The binder, a 117-residue nanobody, covered a surface of Pseudogymnoascus 5-hydroxyisourate hydrolase formed by several strands and their adjoining loops, where nonpolar side chains lay among polar and charged ones.

Target sequence: MATSKAPISCHVLDTVIGRPGASIKVTLSCLSAPNKQFGSIPHTFTGVTNSDGRIAEWENKFGVEVWSVVNEGSDEDDKNGTTVWSLKFDTEGYYGEGKTFWPYVELTFRVQKGEHYHVPLLLGPYNYTTYRGS

Starting binder sequence: EVQLVESGGGLVQPGGSLTLSCAASGFTSEIILMAWYRQAPGKKRELVAFIIPNGTTLYMDSVKGRFTISRDNAKNSVYLQMNSLRAEDTAVYYCAAYAEDARGWSWGQGTLVTVSS

This is the structural model for those sequences.
Amino acid sequence: MATSKAPISCHVLDTVIGRPGASIKVTLSCLSAPNKQFGSIPHTFTGVTNSDGRIAEWENKFGVEVWSVVNEGSDEDDKNGTTVWSLKFDTEGYYGEGKTFWPYVELTFRVQKGEHYHVPLLLGPYNYTTYRGS
Amino acid sequence: EVQLVESGGGLVQPGGSLTLSCAASGFTSEIILMAWYRQAPGKKRELVAFIIPNGTTLYMDSVKGRFTISRDNAKNSVYLQMNSLRAEDTAVYYCAAYAEDARGWSWGQGTLVTVSS
């Protein structure tokens, strides 16, 4: 079992019925590393929301850890010392074909080395809300 | 122990007003969503409105313009001002909350609102 928490986690709340958004496939991708040479090694991670609607641990088919990409992707060319990431939620898979305006929801955000980020998705079939908490 | 306690329900005539209150206690992390749901007899529970910490709100179309949700973050309380009440607003109203580190939704016991002549 890993001894450290991943720097990026998410959770999905189904606001229509007031329940966790469980069993949603989510793809986490780093858009800015390494050295901005996309196509050589895309850092893409997958997860499925648990019964509480959360993903705190990610899988990569090459065994790469999210924190490793965050640490190596922080370079001197970025004024903020950050990496850029996206979370892509399979919202059509959750609601069913034709039952949502959202075939997917994709959120793009910055991650700074040494910090942890919890990204909420407050989801309905025709609306969603997200925000950065304190 | 987490608790949500609703108050303010009652009998009111059509066109009248009520204010519902919900006090949350026992949460150990920031409450990231506070909401009101309602359930009429024989119907499924439905969202009425929610509010998040920065004050952003969402209202279902059936209540937009008539209901106002607000929260007091210092007291972990949420309020629903209901104006221009109609018979179809008759329901048990439930307070709900979700905290950042919570494992699920927390629900109150409900407060009955009856809109009748």

All structures and binding effects described here were computed rather than measured, and may be mistaken. Residues are numbered sequentially along each chain, without an antibody numbering scheme.

In the starting model, the binder's first two complementarity-determining loops, CDR1 and CDR2, faced target Thr15, Leu122, Asn127 and Tyr131. CDR3 lay across target Leu13, Gly18, Arg19, Asp52 and Arg54. From the binder's framework, Tyr37 hydrogen-bonded to the backbone of target Thr15 and Gly18, and Trp107 rested on that glycine. Each mutant was made from, and compared with, the best design so far, termed the incumbent.

The first mutant was F50N+R103H. In CDR2, Phe50 had packed against target Thr15 and Leu122, while Arg103 of CDR3 had lain against target Asp52. With these substitutions introduced, the predicted affinity fell, and the starting design was kept. The mutant could not be placed reliably on the target. Removing an aromatic ring from a largely nonpolar contact could account for the loss, as could removing a positive charge beside an aspartate.

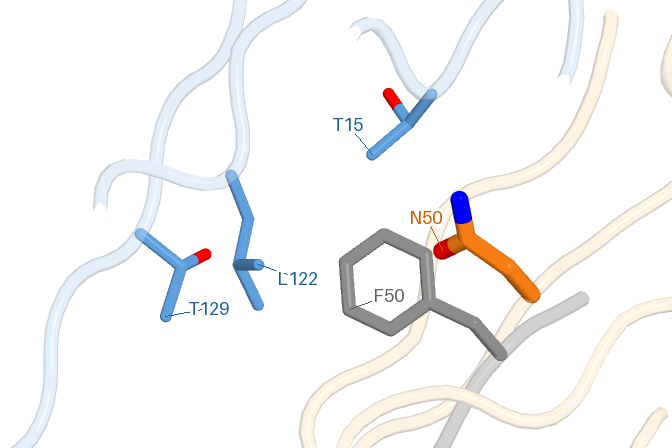
F50N beside target Thr15, Leu122 and Thr129, with the old side chain in gray, the new one in orange and target residues in blue. The close-ups each come from a single predicted structure, whose polar contacts are dashed; a bond that most other predictions lack is treated as absent in the text.

W105F altered a CDR3 tryptophan that had covered target Leu13, Gly18 and Arg19 and hydrogen-bonded to the backbone of the latter two. For binding to the target, the substitution was predicted to be beneficial, and this mutant became the incumbent. Phe105 kept all three packing contacts but neither hydrogen bond. Those bonds thus appeared dispensable, and the smaller ring may have fitted more comfortably over the target's glycine.

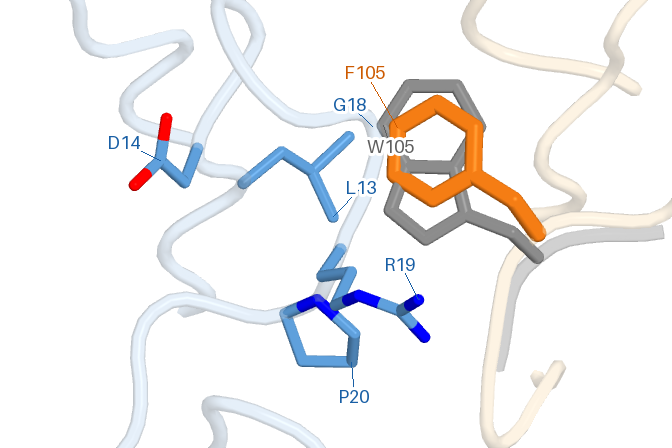
W105F beside target Leu13, Gly18, Arg19 and Pro20.

I32V+F105S shortened Ile32 of CDR1, which had touched target Tyr131, and removed the Phe105 ring from target Leu13, Gly18 and Arg19. After these substitutions, the binder was expected to bind more loosely, and neither was retained. Val32 still met target Tyr131 and added a backbone hydrogen bond to it, and binder Leu33 reached target Leu13. Ser105 hydrogen-bonded to the backbone of target Gly18 but lost the ring's packing, which was the likelier cause of the decline.

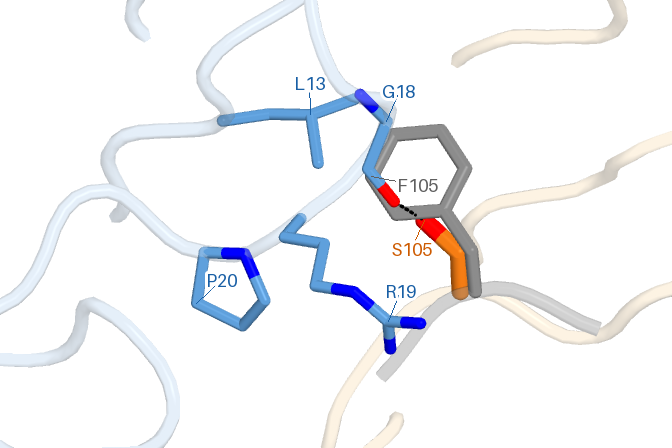
F105S beside target Leu13, Gly18, Arg19 and Pro20.

I52L+N54I changed two CDR2 residues near target Tyr131, against which Ile52 had packed and which Asn54 had only grazed. Compared with the incumbent, this mutant showed a loss of computed affinity and was set aside. Leu52 contacted target Leu122 and Tyr131, and framework Arg45 gained a hydrogen bond to the backbone of target Ile17, but Ile54 found no lasting partner. The contacts did not readily explain the loss, although an exposed isoleucine may have been unfavorable.

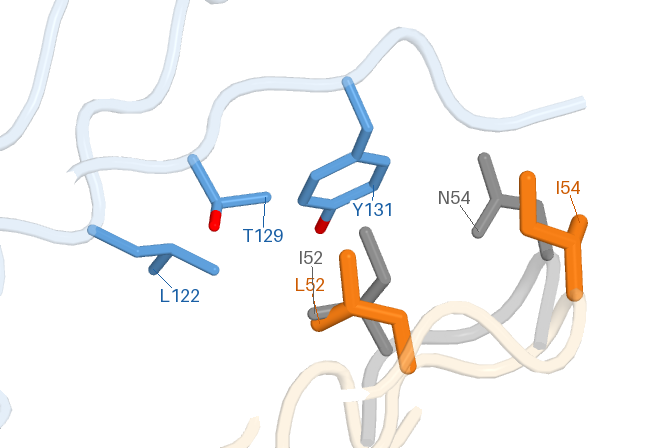
I52L+N54I beside target Leu122, Thr129 and Tyr131.

I52W+Y98H+A99Q+G104V combined one CDR2 substitution with three in CDR3. In the incumbent, Ile52 had touched target Tyr131, and Tyr98 had packed against target His11 and Leu13, hydrogen-bonding to the histidine. Binder Ala99 had made no persistent contact, and Gly104 had brushed target Pro20. With all four introduced, the modelled affinity dropped, and the incumbent stood.

The binder shifted on the target. Its Trp52 met target Thr129, His98 contacted target Leu13, Leu122 and Tyr131, Gln99 grazed target Tyr131, and Val104 rested on target Pro20. Binder Asp101 engaged the target's C-terminal residues, but contacts with target Thr15, Arg19 and Arg54 were lost. The added bulk may have displaced the binder, though no single substitution could be blamed.

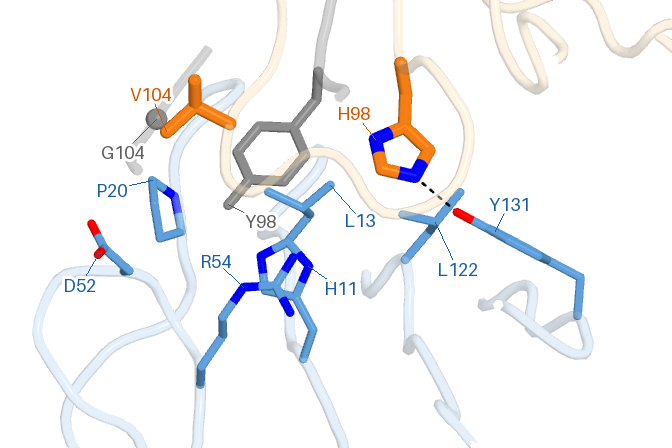
Y98H+G104V among target His11, Leu13, Pro20, Leu122 and Tyr131.

N54T exchanged the CDR2 asparagine at the edge of target Tyr131 for another small polar residue. It was predicted to be inconsequential for binding and was not adopted. Thr54 touched the tyrosine just as lightly, consistent with a peripheral role.

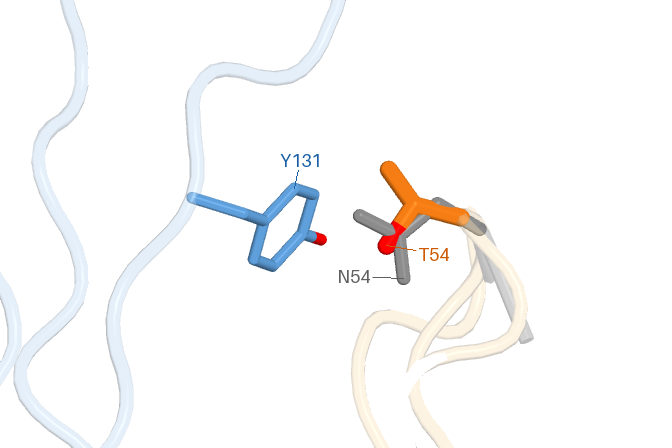
N54T beside target Tyr131.

L58Q+Y98Q+A102Y+F105T affected Leu58 of CDR2, which had rested on target Asn127, and three CDR3 residues. Of these, Tyr98 had engaged target His11 and Leu13, the Ala102 backbone had hydrogen-bonded to target Arg54, and Phe105 had covered target Leu13, Gly18 and Arg19. After these changes, the binder was expected to bind far more loosely, and the mutant was discarded. No dependable binding mode emerged. Losing both aromatic rings around target Leu13 was a plausible cause, in keeping with the Ser105 mutant, but the other substitutions may have contributed.

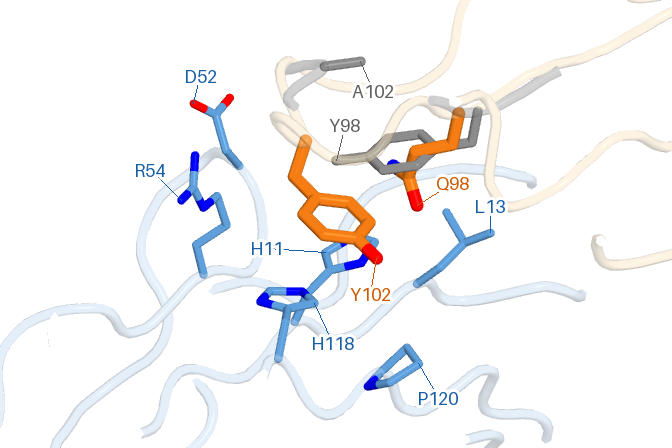
Y98Q+A102Y among target His11, Leu13, Asp52 and Arg54.

Y98F removed only the hydroxyl of binder Tyr98, which had hydrogen-bonded to target His11 while packing against it and Leu13. Relative to the incumbent, the mutant showed essentially no change in predicted affinity and was not carried forward. Phe98 preserved both packing contacts, suggesting that the hydrogen bond contributed little on balance.

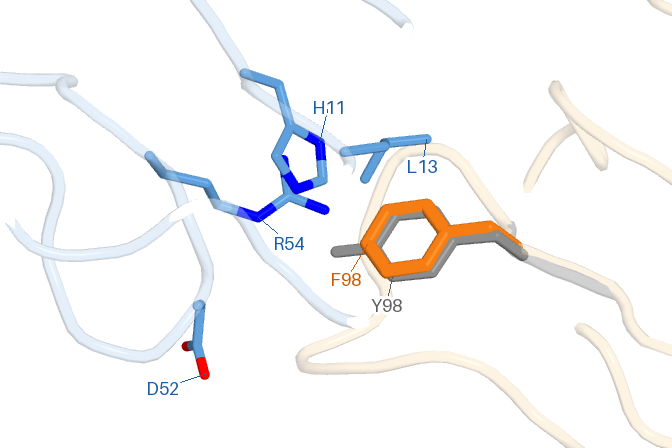
Y98F beside target His11, Leu13, Asp52 and Arg54.

L33F+E100D enlarged Leu33 of CDR1, which had touched target Leu122, and shortened Glu100 of CDR3, whose backbone had hydrogen-bonded to target Arg54. With the pair introduced, the computed affinity held steady, and the incumbent remained. Phe33 spread across target Leu13, Thr15 and Leu122, and Phe105 reached target Pro20, without evident benefit. Asp100 kept the hydrogen bond, as was reasonable for a main-chain interaction.

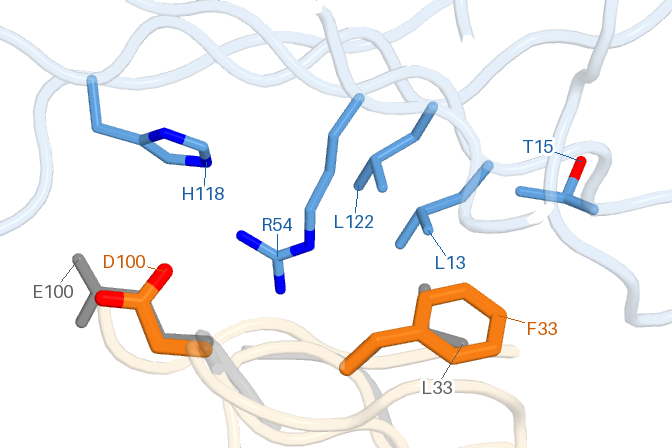
L33F+E100D among target Leu13, Thr15, Arg54 and Leu122.

E100W placed a large aromatic residue at the same CDR3 position, where glutamate had engaged target Arg54 through its backbone. For predicted binding, the substitution made little difference, and it was not kept. Trp100 retained that bond and packed against target His11, His118, Pro120 and Gly133, while binder Ile32 gained contacts with target Leu13 and Tyr131. Why the broader contact brought no advantage was unclear.

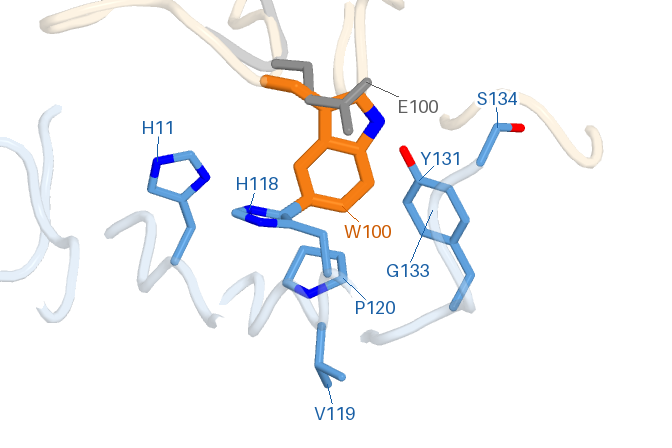
E100W among target His11, His118, Pro120 and Gly133.

L33F+P53V+N54T+L58F spanned CDR1 and CDR2. Binder Leu33 had met target Leu122, Pro53 and, marginally, Asn54 had met target Tyr131, and Leu58 had met target Asn127. After these substitutions, the binder was expected to bind more tightly, and all four passed into the new incumbent. Phe33 lay on target Thr15, both Val53 and Thr54 packed against target Tyr131, and Phe58 stayed on target Asn127. Binder Leu47 lost its contact with target Thr15, and Glu100 its bond to target Arg54. Closer enclosure of the target's tyrosine may have driven the gain. N54T alone and L33F with E100D had been neutral, so P53V, L58F or the combination probably mattered.

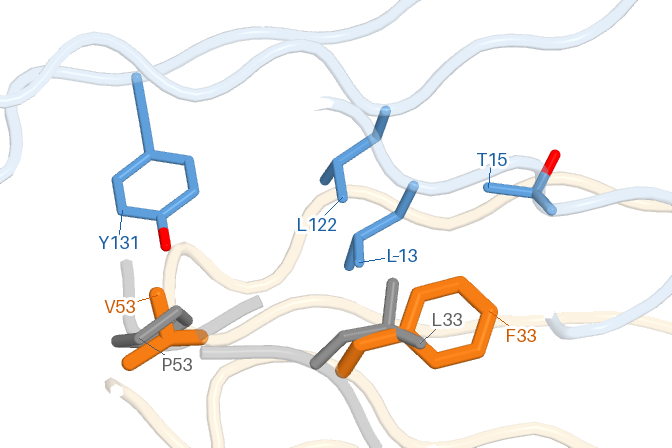
L33F+P53V among target Leu13, Thr15, Leu122 and Tyr131.

F58L+Y98F restored leucine where Phe58 had rested on target Asn127, and removed the hydroxyl of Tyr98, a residue now hydrogen-bonded to both target His11 and Arg54. Against the incumbent, the mutant showed no appreciable change in modelled affinity and was not adopted. Leu58 and Phe98 kept their predecessors' packing, without the hydrogen bonds. Unless the two effects cancelled, neither those bonds nor the ring at position 58 was important.

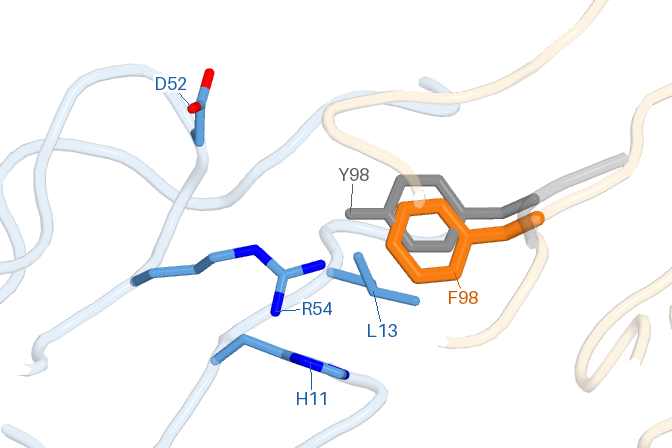
Y98F with target His11, Leu13, Asp52 and Arg54.

I32V+I52E+A102L+R103L involved all three loops. Binder Ile32 had touched target Tyr131, Ile52 had packed against target Leu122, the Ala102 backbone had bonded to target Arg54, and Arg103 had adjoined target Asp52. With this set introduced, the predicted affinity fell sharply, and the incumbent was retained. The mutant's placement was too uncertain to assign contacts. A carboxylate beside the target's leucine and the loss of a positive charge beside its aspartate were both plausible penalties.

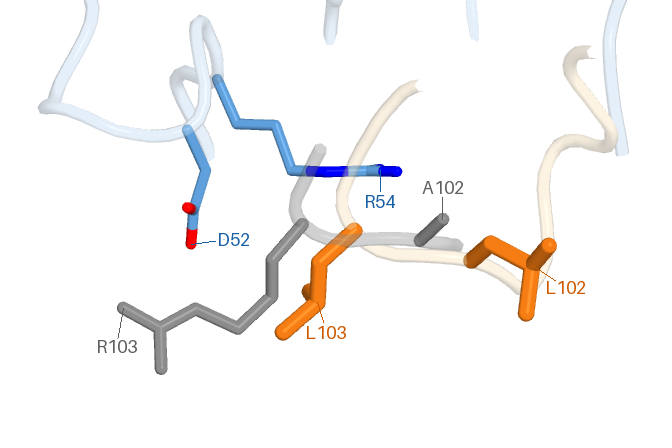
A102L+R103L beside target Asp52 and Arg54.

F33Y+R103I added a hydroxyl to the CDR1 ring on target Thr15 and replaced the CDR3 arginine on target Asp52. For binding, the pair was predicted to be very harmful, and it was rejected. Tyr33 contacted target Thr15 and Leu122, and Ile103 still touched target Asp52. However, binder Val53 and Thr54 no longer packed against target Tyr131, and Phe105 lost target Arg19. Isoleucine could not complement the aspartate's charge, and the new hydroxyl may have disturbed nearby packing; the two effects were not separated.

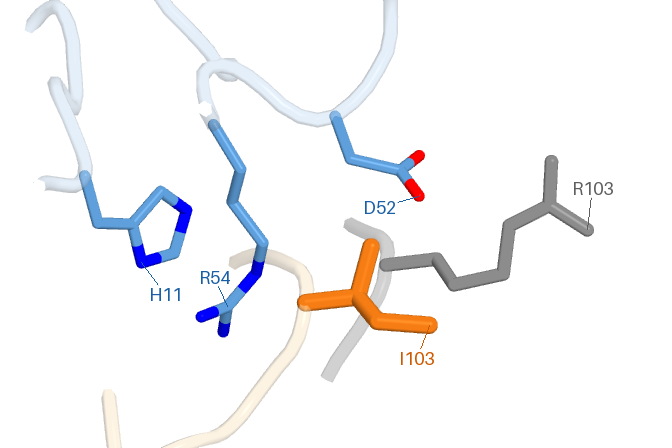
R103I beside target His11, Asp52 and Arg54.

Y98I+A102Q lay within CDR3. Tyr98 had packed against target His11 and Leu13 and hydrogen-bonded to target His11 and Arg54, while the Ala102 backbone had bonded to the same arginine. Compared with the incumbent, the mutant showed a gain in predicted affinity and replaced it. Ile98 packed only against target Leu13, Gln102 kept the backbone bond to target Arg54, and binder Glu100 regained its own. A compact nonpolar residue at position 98 may have let the loop settle against the arginine, although the glutamine could also have been responsible.

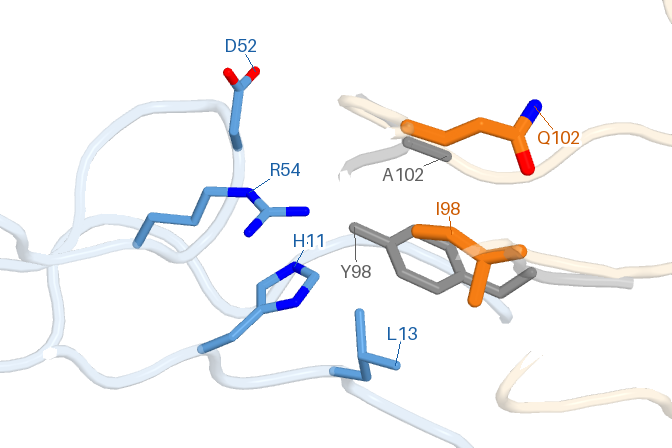
Y98I+A102Q among target His11, Leu13, Asp52 and Arg54.

The best design overall therefore carried L33F+P53V+N54T+L58F+Y98I+A102Q+W105F. It was predicted to bind far better than the starting nanobody, and its interface was modelled with confidence.

Final binder sequence: EVQLVESGGGLVQPGGSLTLSCAASGFTSEIIFMAWYRQAPGKKRELVAFIIVTGTTFYMDSVKGRFTISRDNAKNSVYLQMNSLRAEDTAVYYCAAIAEDQRGFSWGQGTLVTVSS

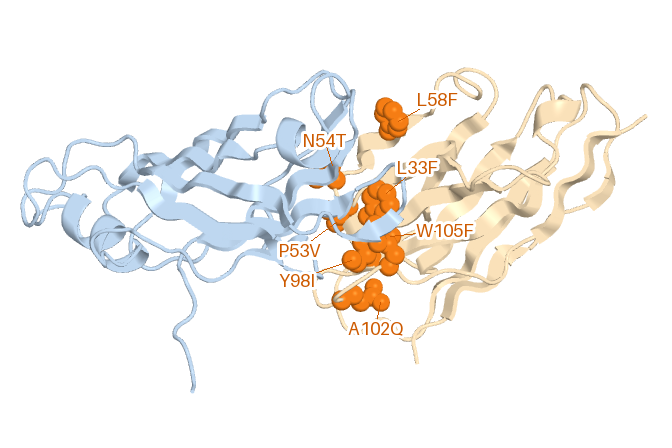
The final complex, with the target in pale blue, the binder in pale orange and side chains that differ from the start as orange spheres.

Taken together, the predictions favored well-fitted nonpolar packing over additional hydrogen bonds or sheer contact area. Over target Leu13, Gly18 and Arg19, they preferred phenylalanine to tryptophan at binder position 105, with a hydrophobic residue such as isoleucine nearby at 98. Around target Thr15, Leu122 and Tyr131, the favored design placed aromatic rings at binder positions 33 and 50 and the branched side chains of Ile52, Val53 and Thr54. Framework Tyr37, Leu47 and Trp107 supported the target's Thr15 to Gly18 segment but were never varied.

At the polar edge, the favored design paired binder Arg103 with target Asp52 in a salt bridge and offered target Arg54 the backbone of binder positions 100 and 102. Position 100 tolerated very different side chains, and position 58 accepted leucine or phenylalanine. The predictions argued against small polar residues at binder positions 50 and 105, charge or great bulk at 52, and replacement of Arg103, although each of these cautions came from mutants carrying several substitutions.